# Shaping a minibinder against a phosphate ABC transporter substrate-binding protein

The surface covered by this binder is a short helical stretch of the target, rich in hydrophobic side chains and bordered by loops, one of which presents an arginine. The target is the phosphate ABC transporter substrate-binding protein of Rhodoferax sp., and the binder is a 94-residue minibinder with two helices. All structures and binding outcomes here are computer predictions, not measurements.

Target sequence: MTCMSRICIGLLTSLLALGSGHADVFVIASSDAPLQMVDIKDVQSLYMGRRRALKVGGQVQATDLPRNHPLRELFYTQLTGMSVAQVNSYWARLLFSGQSTPPITMADESNMAAYLKRTPSALGYASGPPAPSSGLKVVMVLKSASDATQGNAP

Starting binder: SDEELERELEEIIREFDENYSIFEENYRLFMRRIRKLRRRMRRAEENGGDEEAARRIRRRMRLAIQYFIELFEDFLEEMERLMEKYEEIARRLQ

Folding the sequences together gives this model.
């Protein structure tokens, strides 16, 4: 683990060293989606343009938040370990080479949720589990992990 | 200490260089894509105005331009953030 976050940790007193301090990210889809649960490699493949379909559920339309949105940063960090700059450059290479199109960007979490409700083939994410009977379901949780440092003091 | 602050300034400078390098590569890729799409548009127009091909090419150009504008905005925002950090640290060294 790096020492780089020590100054930031001093400002986030409630989330200090015990903080695996990052919230979970909930990967969500329409309740009508044929998907039930997906694993992290499936989601990675969809959001990084390696696949456009899953064995169950067929074609999947990945959705995203604006590039400056804090939840998006958390999502890609927990999903891939990549920084936002790395993700954006990765997608620039695929888009500008004509290989793939990035996930569709929604204006905010509300717009993403609304899009997912009316689009059973779409996948997205949220900062918390959707309300019961919202028309959305969780298909995977990206857990914030205090990695080896949690069990391996630095 | 002044030594720690100077080390922070050097790190900020490295971040400037990294951000610029990422943007420069994105610009190069973008321009290559645009030039390729322009050639395909000219070809579609020469073949008696294949309207379907022209619409597809325009859509692809719009997507590339839109994405590049967003990358450019990210680049500018990060450069401004780094400038503010640099100025703050530099002020403390005085």
């Amino acid at each position: 683990m790096t020492c780089m976050s020590r100054i930031c940790i001093g400002l986030l007193t409630s989330l200090l060293a015990l903080g695996s301090g990052h919230a979970d990210v909930f990967v969500i889809a329409s309740s009508d989606a044929p998907l039930q649960m997906v694993d992290i490699k499936d989601v990675q493949s969809l959001y990084m343009g390696r696949r456009r379909a899953l064995k169950v559920g067929g074609q999947v339309q990945a959705t995203d938040l604006p590039r400056n949105h804090p939840l998006r940063e958390l999502f890609y960090t927990q999903l891939t370990g990549m920084s936002v700059a790395q993700v954006n450059s990765y997608w620039a290479r695929l888009l500008f080479s004509g290989q793939s199109t990035p996930p569709i960007t929604m204006a905010d979490e509300s717009n993403m949720a609304a899009y997912l409700k009316r689009t059973p083939s779409a996948l997205g994410y949220a900062s918390g589990p959707p309300a019961p009977s919202s028309g959305l379901k969780v298909v995977m949780v990206l857990k914030s992990a205090s990695d080896a440092t949690q069990g391996n003091a630095p | 200490s002044d030594e720690e602050l100077e080390r922070e300034l050097e790190e900020i400078i490295r971040e400037f260089d990294e951000n610029y390098s990422i943007f420069e590569e994105n610009y190069r890729l973008f321009m290559r894509r645009i030039r390729k799409l322009r050639r395909r548009m000219r070809r579609a127009e020469e073949n008696g105005g294949d309207e379907e091909a022209a619409r597809r090419i325009r859509r692809r150009m719009r997507l590339a331009i839109q994405y590049f504008i967003e990358l450019f905005e990210d680049f500018l925002e990060e450069m401004e953030r780094l400038m503010e950090k640099y100025e703050e640290i530099a002020r403390r060294l005085q």

At the start, binder residues Leu29, Phe30, Arg33, Ala64, Phe68 and Leu71 surround target Phe96. The binder's Tyr67 lies against the target helix, while its Glu70, Glu73 and Asp74 form salt bridges with target Arg67.

## The pocket around target Phe96

Step 1 puts methionine in place of both Phe30 and Arg33, which rest on target Phe96, and arginine in place of Glu77, which grazes target Asn68. Computed binding goes down sharply, and the starting design is kept. The variant has no reliable docked position. A disturbed pocket is a plausible cause, although the three effects cannot be separated.

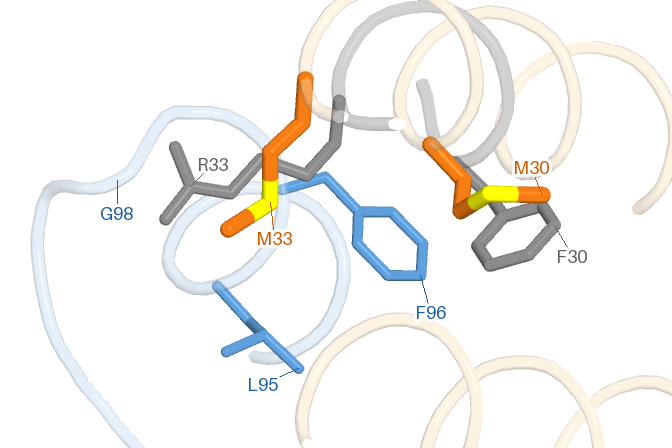
Methionine in place of Phe30 and Arg33 near target Leu95, Phe96 and Gly98, with old side chains gray, new ones orange and target residues blue. The close-ups each come from a single predicted structure, whose polar contacts are dashed; the description keeps to bonds found in a majority of the models.

Step 2 tries tryptophan in place of Leu29, another neighbor of target Phe96. The variant scores below the starting design and is set aside. Its placement is uncertain, perhaps because the indole ring is too bulky for the space that leucine fills.

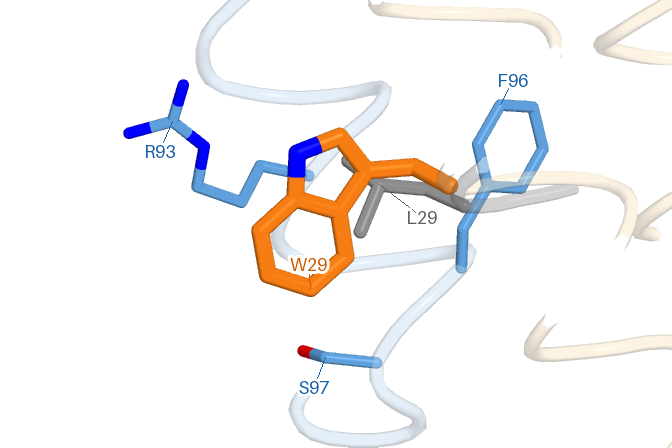
Tryptophan in place of Leu29, beside target Arg93, Phe96 and Ser97.

## The face toward target Arg67 and Asn88

Step 3 combines leucine in place of Phe68, which touches target Phe96, with lysine in place of Glu70 and asparagine in place of Asp74, both partners of target Arg67. The calculation strongly disfavors the combination and finds no dependable complex. Removing two negative charges and adding a positive one beside an arginine is probably costly, and the smaller pocket residue may contribute.

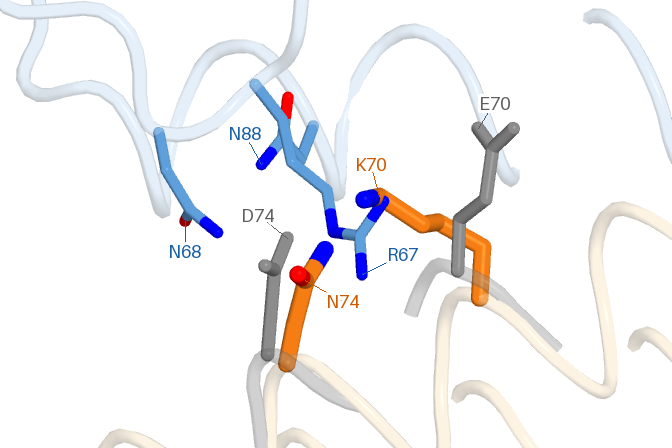
Lysine in place of Glu70 and asparagine in place of Asp74, overlaid on the earlier pose near target Arg67, Asn68 and Asn88.

Step 4 introduces glycine in place of Phe30, leucine in place of Tyr67 and glutamine in place of Glu70. Phe30 meets target Phe96, and Glu70 pairs with target Arg67. Tyr67 hydrogen-bonds to the backbone of target Asn88 and covers target Trp91, Ala92, Leu95, Phe96 and Pro102. The variant is expected to be a much weaker binder than the start. It cannot be placed with confidence, possibly because two aromatic rings are gone and glycine loosens the first helix.

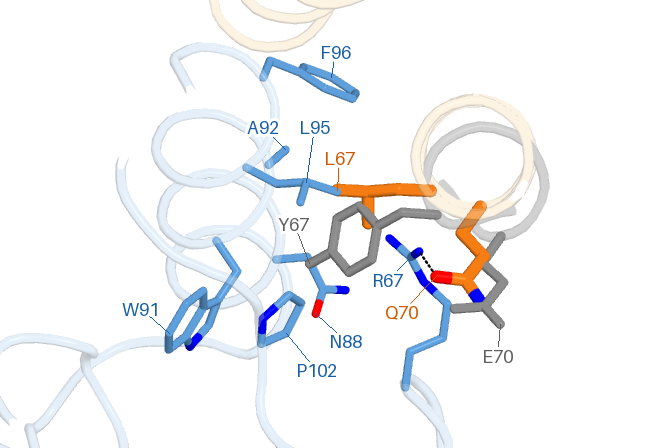
Leucine in place of Tyr67 and glutamine in place of Glu70, with target Arg67, Asn88, Trp91 and Phe96.

Step 5 again uses leucine in place of Tyr67, now with glutamine in place of Arg33, beside target Phe96, and asparagine in place of Asp74, opposite target Arg67. It scores far below the start, with no settled binding geometry. Leucine may cover the target helix poorly, but the missing acid could matter as much.

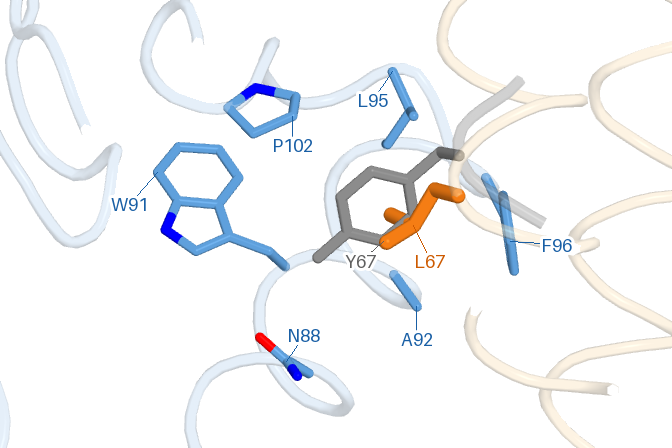
Leucine in place of Tyr67, facing target Asn88, Trp91, Ala92 and Leu95.

Step 6 alters contacts with the same three target regions through isoleucine in place of Arg33, asparagine in place of Tyr67 and phenylalanine in place of Glu70. Computed binding falls steeply, leaving the start as the best design so far. No trustworthy complex emerges, though a small polar asparagine seems a poor match for the hydrophobic surface beneath the tyrosine.

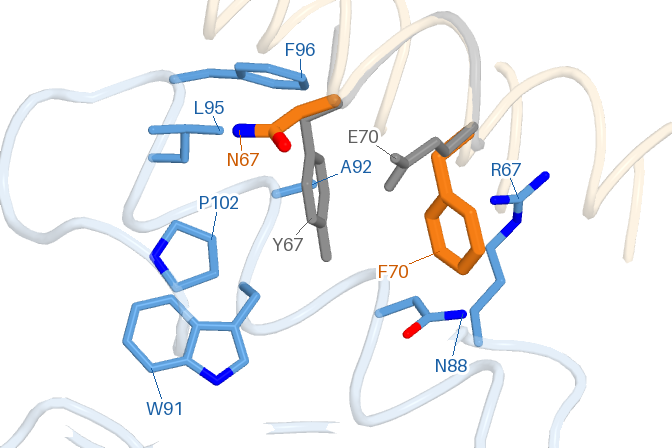
Asparagine in place of Tyr67 and phenylalanine in place of Glu70, superimposed on the earlier pose near target Arg67, Trp91 and Leu95.

## Along the target helix

Step 7 makes one mutation, tyrosine in place of Arg33, which leans on target Phe96. The calculation favors it, and it is carried forward. Tyr33 keeps that contact and reaches target Gly98, while binder Leu63 now meets target Leu95. An aromatic ring probably makes a better pocket wall than a flexible, charged side chain.

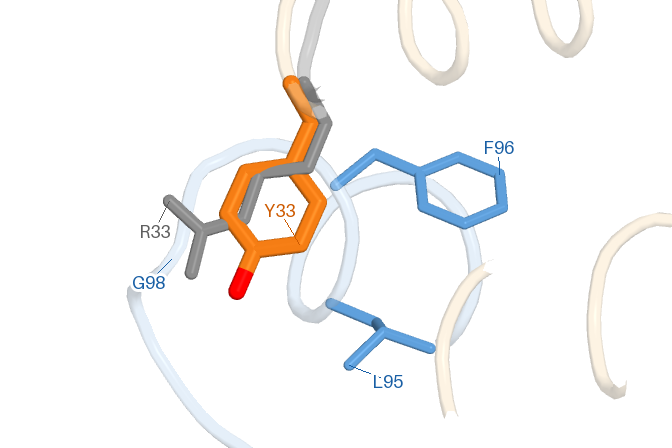
Tyrosine in place of Arg33, next to target Leu95, Phe96 and Gly98.

Step 8 adds glutamine in place of Leu29, phenylalanine in place of Tyr67 and methionine in place of Glu88. In the best design so far, Leu29 touches target Arg93 and Phe96, Tyr67 holds its backbone hydrogen bond, and binder Glu88 has no lasting contact. The variant scores below that design and is dropped. Gln29 retains only target Phe96, and Phe67 preserves the ring's packing without the hydrogen bond. Either loss could be responsible.

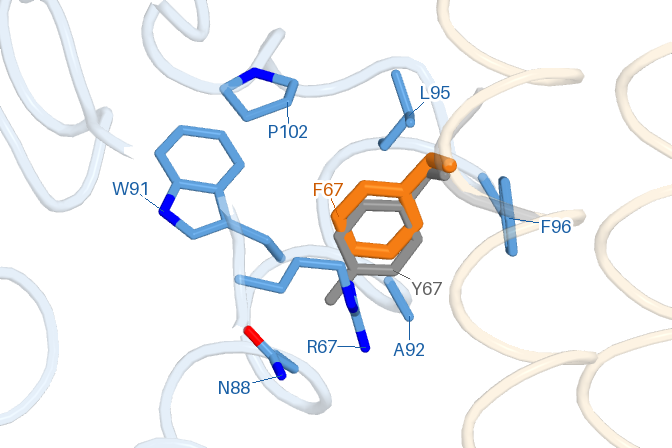
Phenylalanine in place of Tyr67 near target Asn88, Trp91 and Leu95, with the old binder laid onto the new pose.

Step 9 tests phenylalanine in place of Tyr67 alone, removing the hydroxyl that bonds to target Asn88. Computed binding is essentially unchanged, and tyrosine stays. The new ring contacts target Asn88, Trp91, Ala92, Leu95, Phe96 and Pro102, although binder Phe68 loses touch with target Phe96. The hydroxyl thus appears dispensable, which points to polar Gln29 as the likelier problem in step 8.

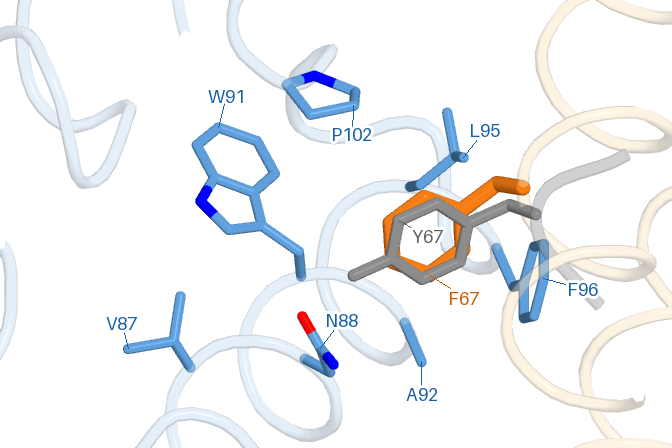
Phenylalanine in place of Tyr67, among target Asn88, Trp91, Leu95, Phe96 and Pro102.

## The polar rim at target Arg67, Asn88 and Ser89

Step 10 places lysine in place of Leu71, which adjoins target Phe96, with leucine in place of Glu73 and asparagine in place of Asp74, both salt-bridged to target Arg67. The set is heavily disfavored by the calculation and is discarded. No credible docking remains. A charge in the hydrophobic pocket and the loss of the acids are both reasonable explanations.

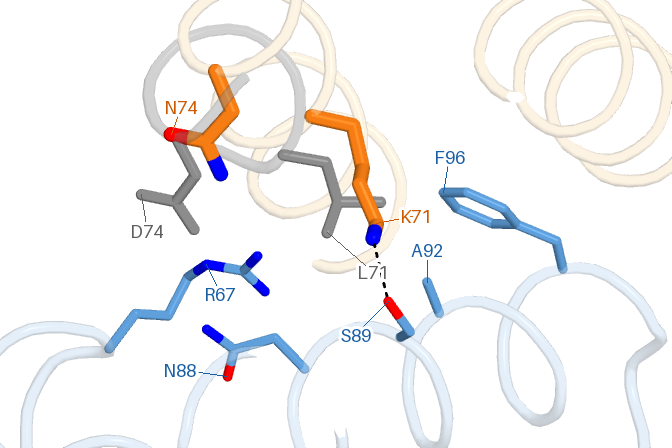
Lysine in place of Leu71 and asparagine in place of Asp74, near target Arg67, Asn88 and Phe96.

Step 11 brings histidine in place of Asn26, lysine in place of Ile65 and aspartate in place of Glu77. Asn26 only brushes target Ser89, Ala92 and Phe96, Glu77 just reaches target Arg67, and Ile65 has no regular partner. Computed binding goes up, and all three mutations are kept. His26 hydrogen-bonds to target Ser89 and fits against it and target Ala92, whereas Lys65 and Asp77 make no persistent contact. Histidine is the likeliest contributor, though it is not tested alone.

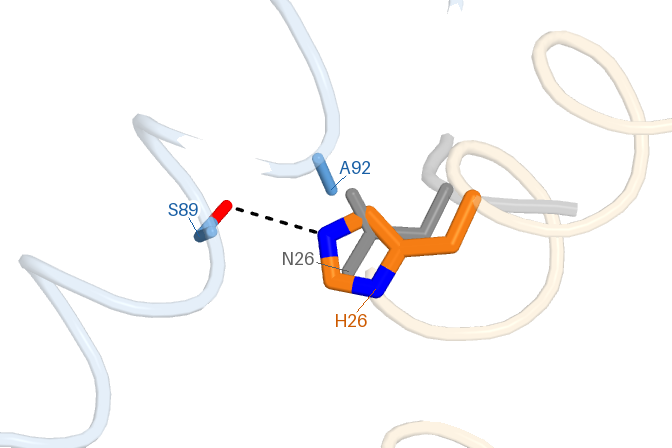
Histidine in place of Asn26, beside target Ser89 and Ala92.

Step 12 combines phenylalanine in place of Tyr67 on the target helix, glycine in place of Glu70, which rests against target Arg67, and methionine in place of the noncontacting Glu88. This variant is expected to be a stronger binder and becomes the best design so far. Phe67 keeps the ring's packing, Gly70 scarcely reaches target Arg67, and binder Asp74 loses its packing against that arginine but is salt-bridged to it. These contacts do not explain the gain, and no single mutation can be credited.

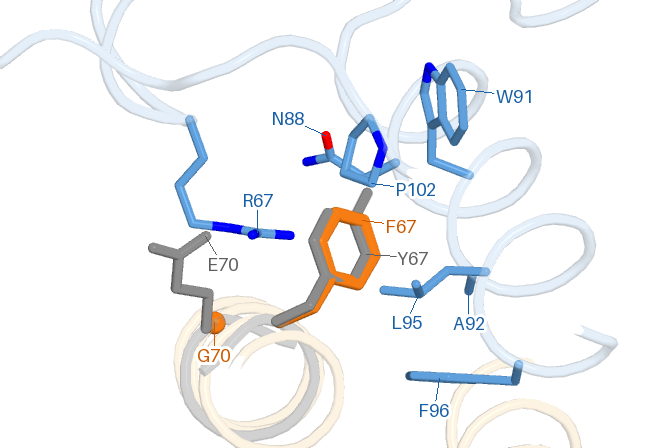
Phenylalanine in place of Tyr67 and glycine in place of Glu70, with target Arg67, Asn88, Trp91 and Leu95.

## The edges and flanking loops

Step 13 tries leucine in place of Glu73, which by now has no stable contact with the target. The two designs score about level, so glutamate remains. Leucine also finds no partner, suggesting that this design does not depend on a charge there.

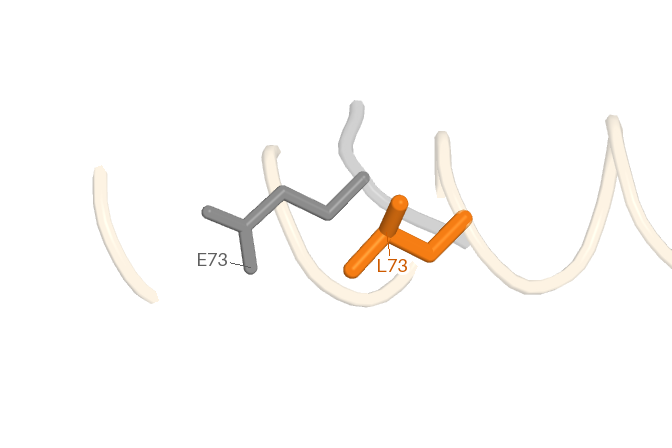
Leucine in place of Glu73, with no target residue near enough to draw.

Step 14 uses glutamine in place of Arg40 and isoleucine in place of Lys65, both outside the contact surface, plus asparagine in place of Gly70, at the fringe of target Arg67. Computed binding goes down, and the mutations are not retained. Yet Asn70 lies against target Arg67, and binder Glu73 regains its salt bridge to it. Added contacts need not improve a prediction, and they leave this decline unexplained.

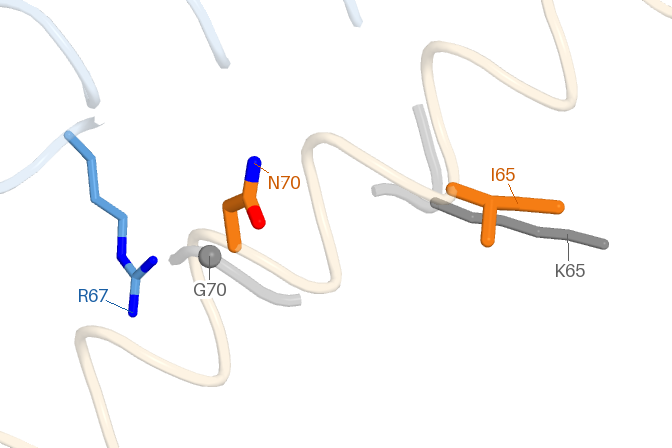
Asparagine in place of Gly70 and isoleucine in place of Lys65, shown with target Arg67.

Step 15 puts isoleucine in place of Leu63, which contacts target Leu95 and Thr101. The calculation shows no clear preference, and leucine stays. Ile63 keeps both contacts and adds target Pro102, so either hydrophobic shape seems to fit.

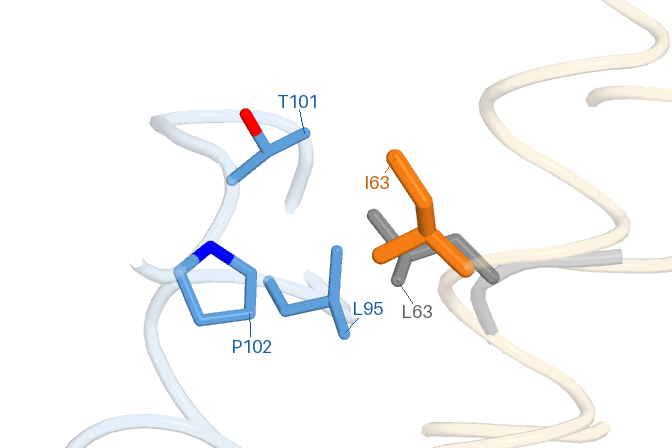
Isoleucine in place of Leu63, near target Leu95, Thr101 and Pro102.

## The complete interface

The best design overall comes from step 12 and is expected to be a much stronger binder than the start. It carries His26, Tyr33, Lys65, Phe67, Gly70, Asp77 and Met88, and its interface is predicted with confidence.

Final binder: SDEELERELEEIIREFDENYSIFEEHYRLFMRYIRKLRRRMRRAEENGGDEEAARRIRRRMRLAKQFFIGLFEDFLDEMERLMEKYEMIARRLQ

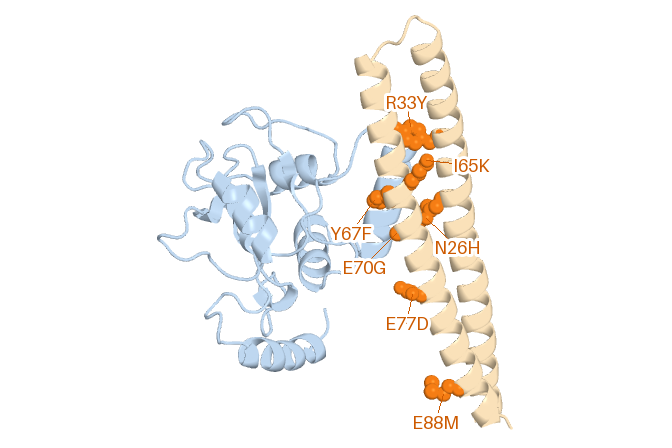
The whole final complex, with the target pale blue, the binder pale orange and side chains that differ from the start as orange spheres.

The predictions favor a hydrophobic pocket around target Phe96, built from binder Leu29, Phe30, Tyr33, Ala64, Phe68 and Leu71, with tyrosine preferred to arginine at position 33. Beside it, they favor an aromatic ring at binder position 67, with or without a hydroxyl, and accept leucine or isoleucine at position 63 against target Leu95 and Thr101.

At the rim, the favored design pairs binder His26 with target Ser89, and binder Asp74 with target Arg67 and Asn88, although neither position is tested alone. Acids at binder positions 70 and 73 appear unnecessary in this setting.

The predictions argue against tryptophan at binder position 29. With less certainty, because the evidence comes from combined mutations, they also discourage polar residues at positions 29 and 71, nonaromatic residues at 30, 67 and 68, and removal of the charge at 74.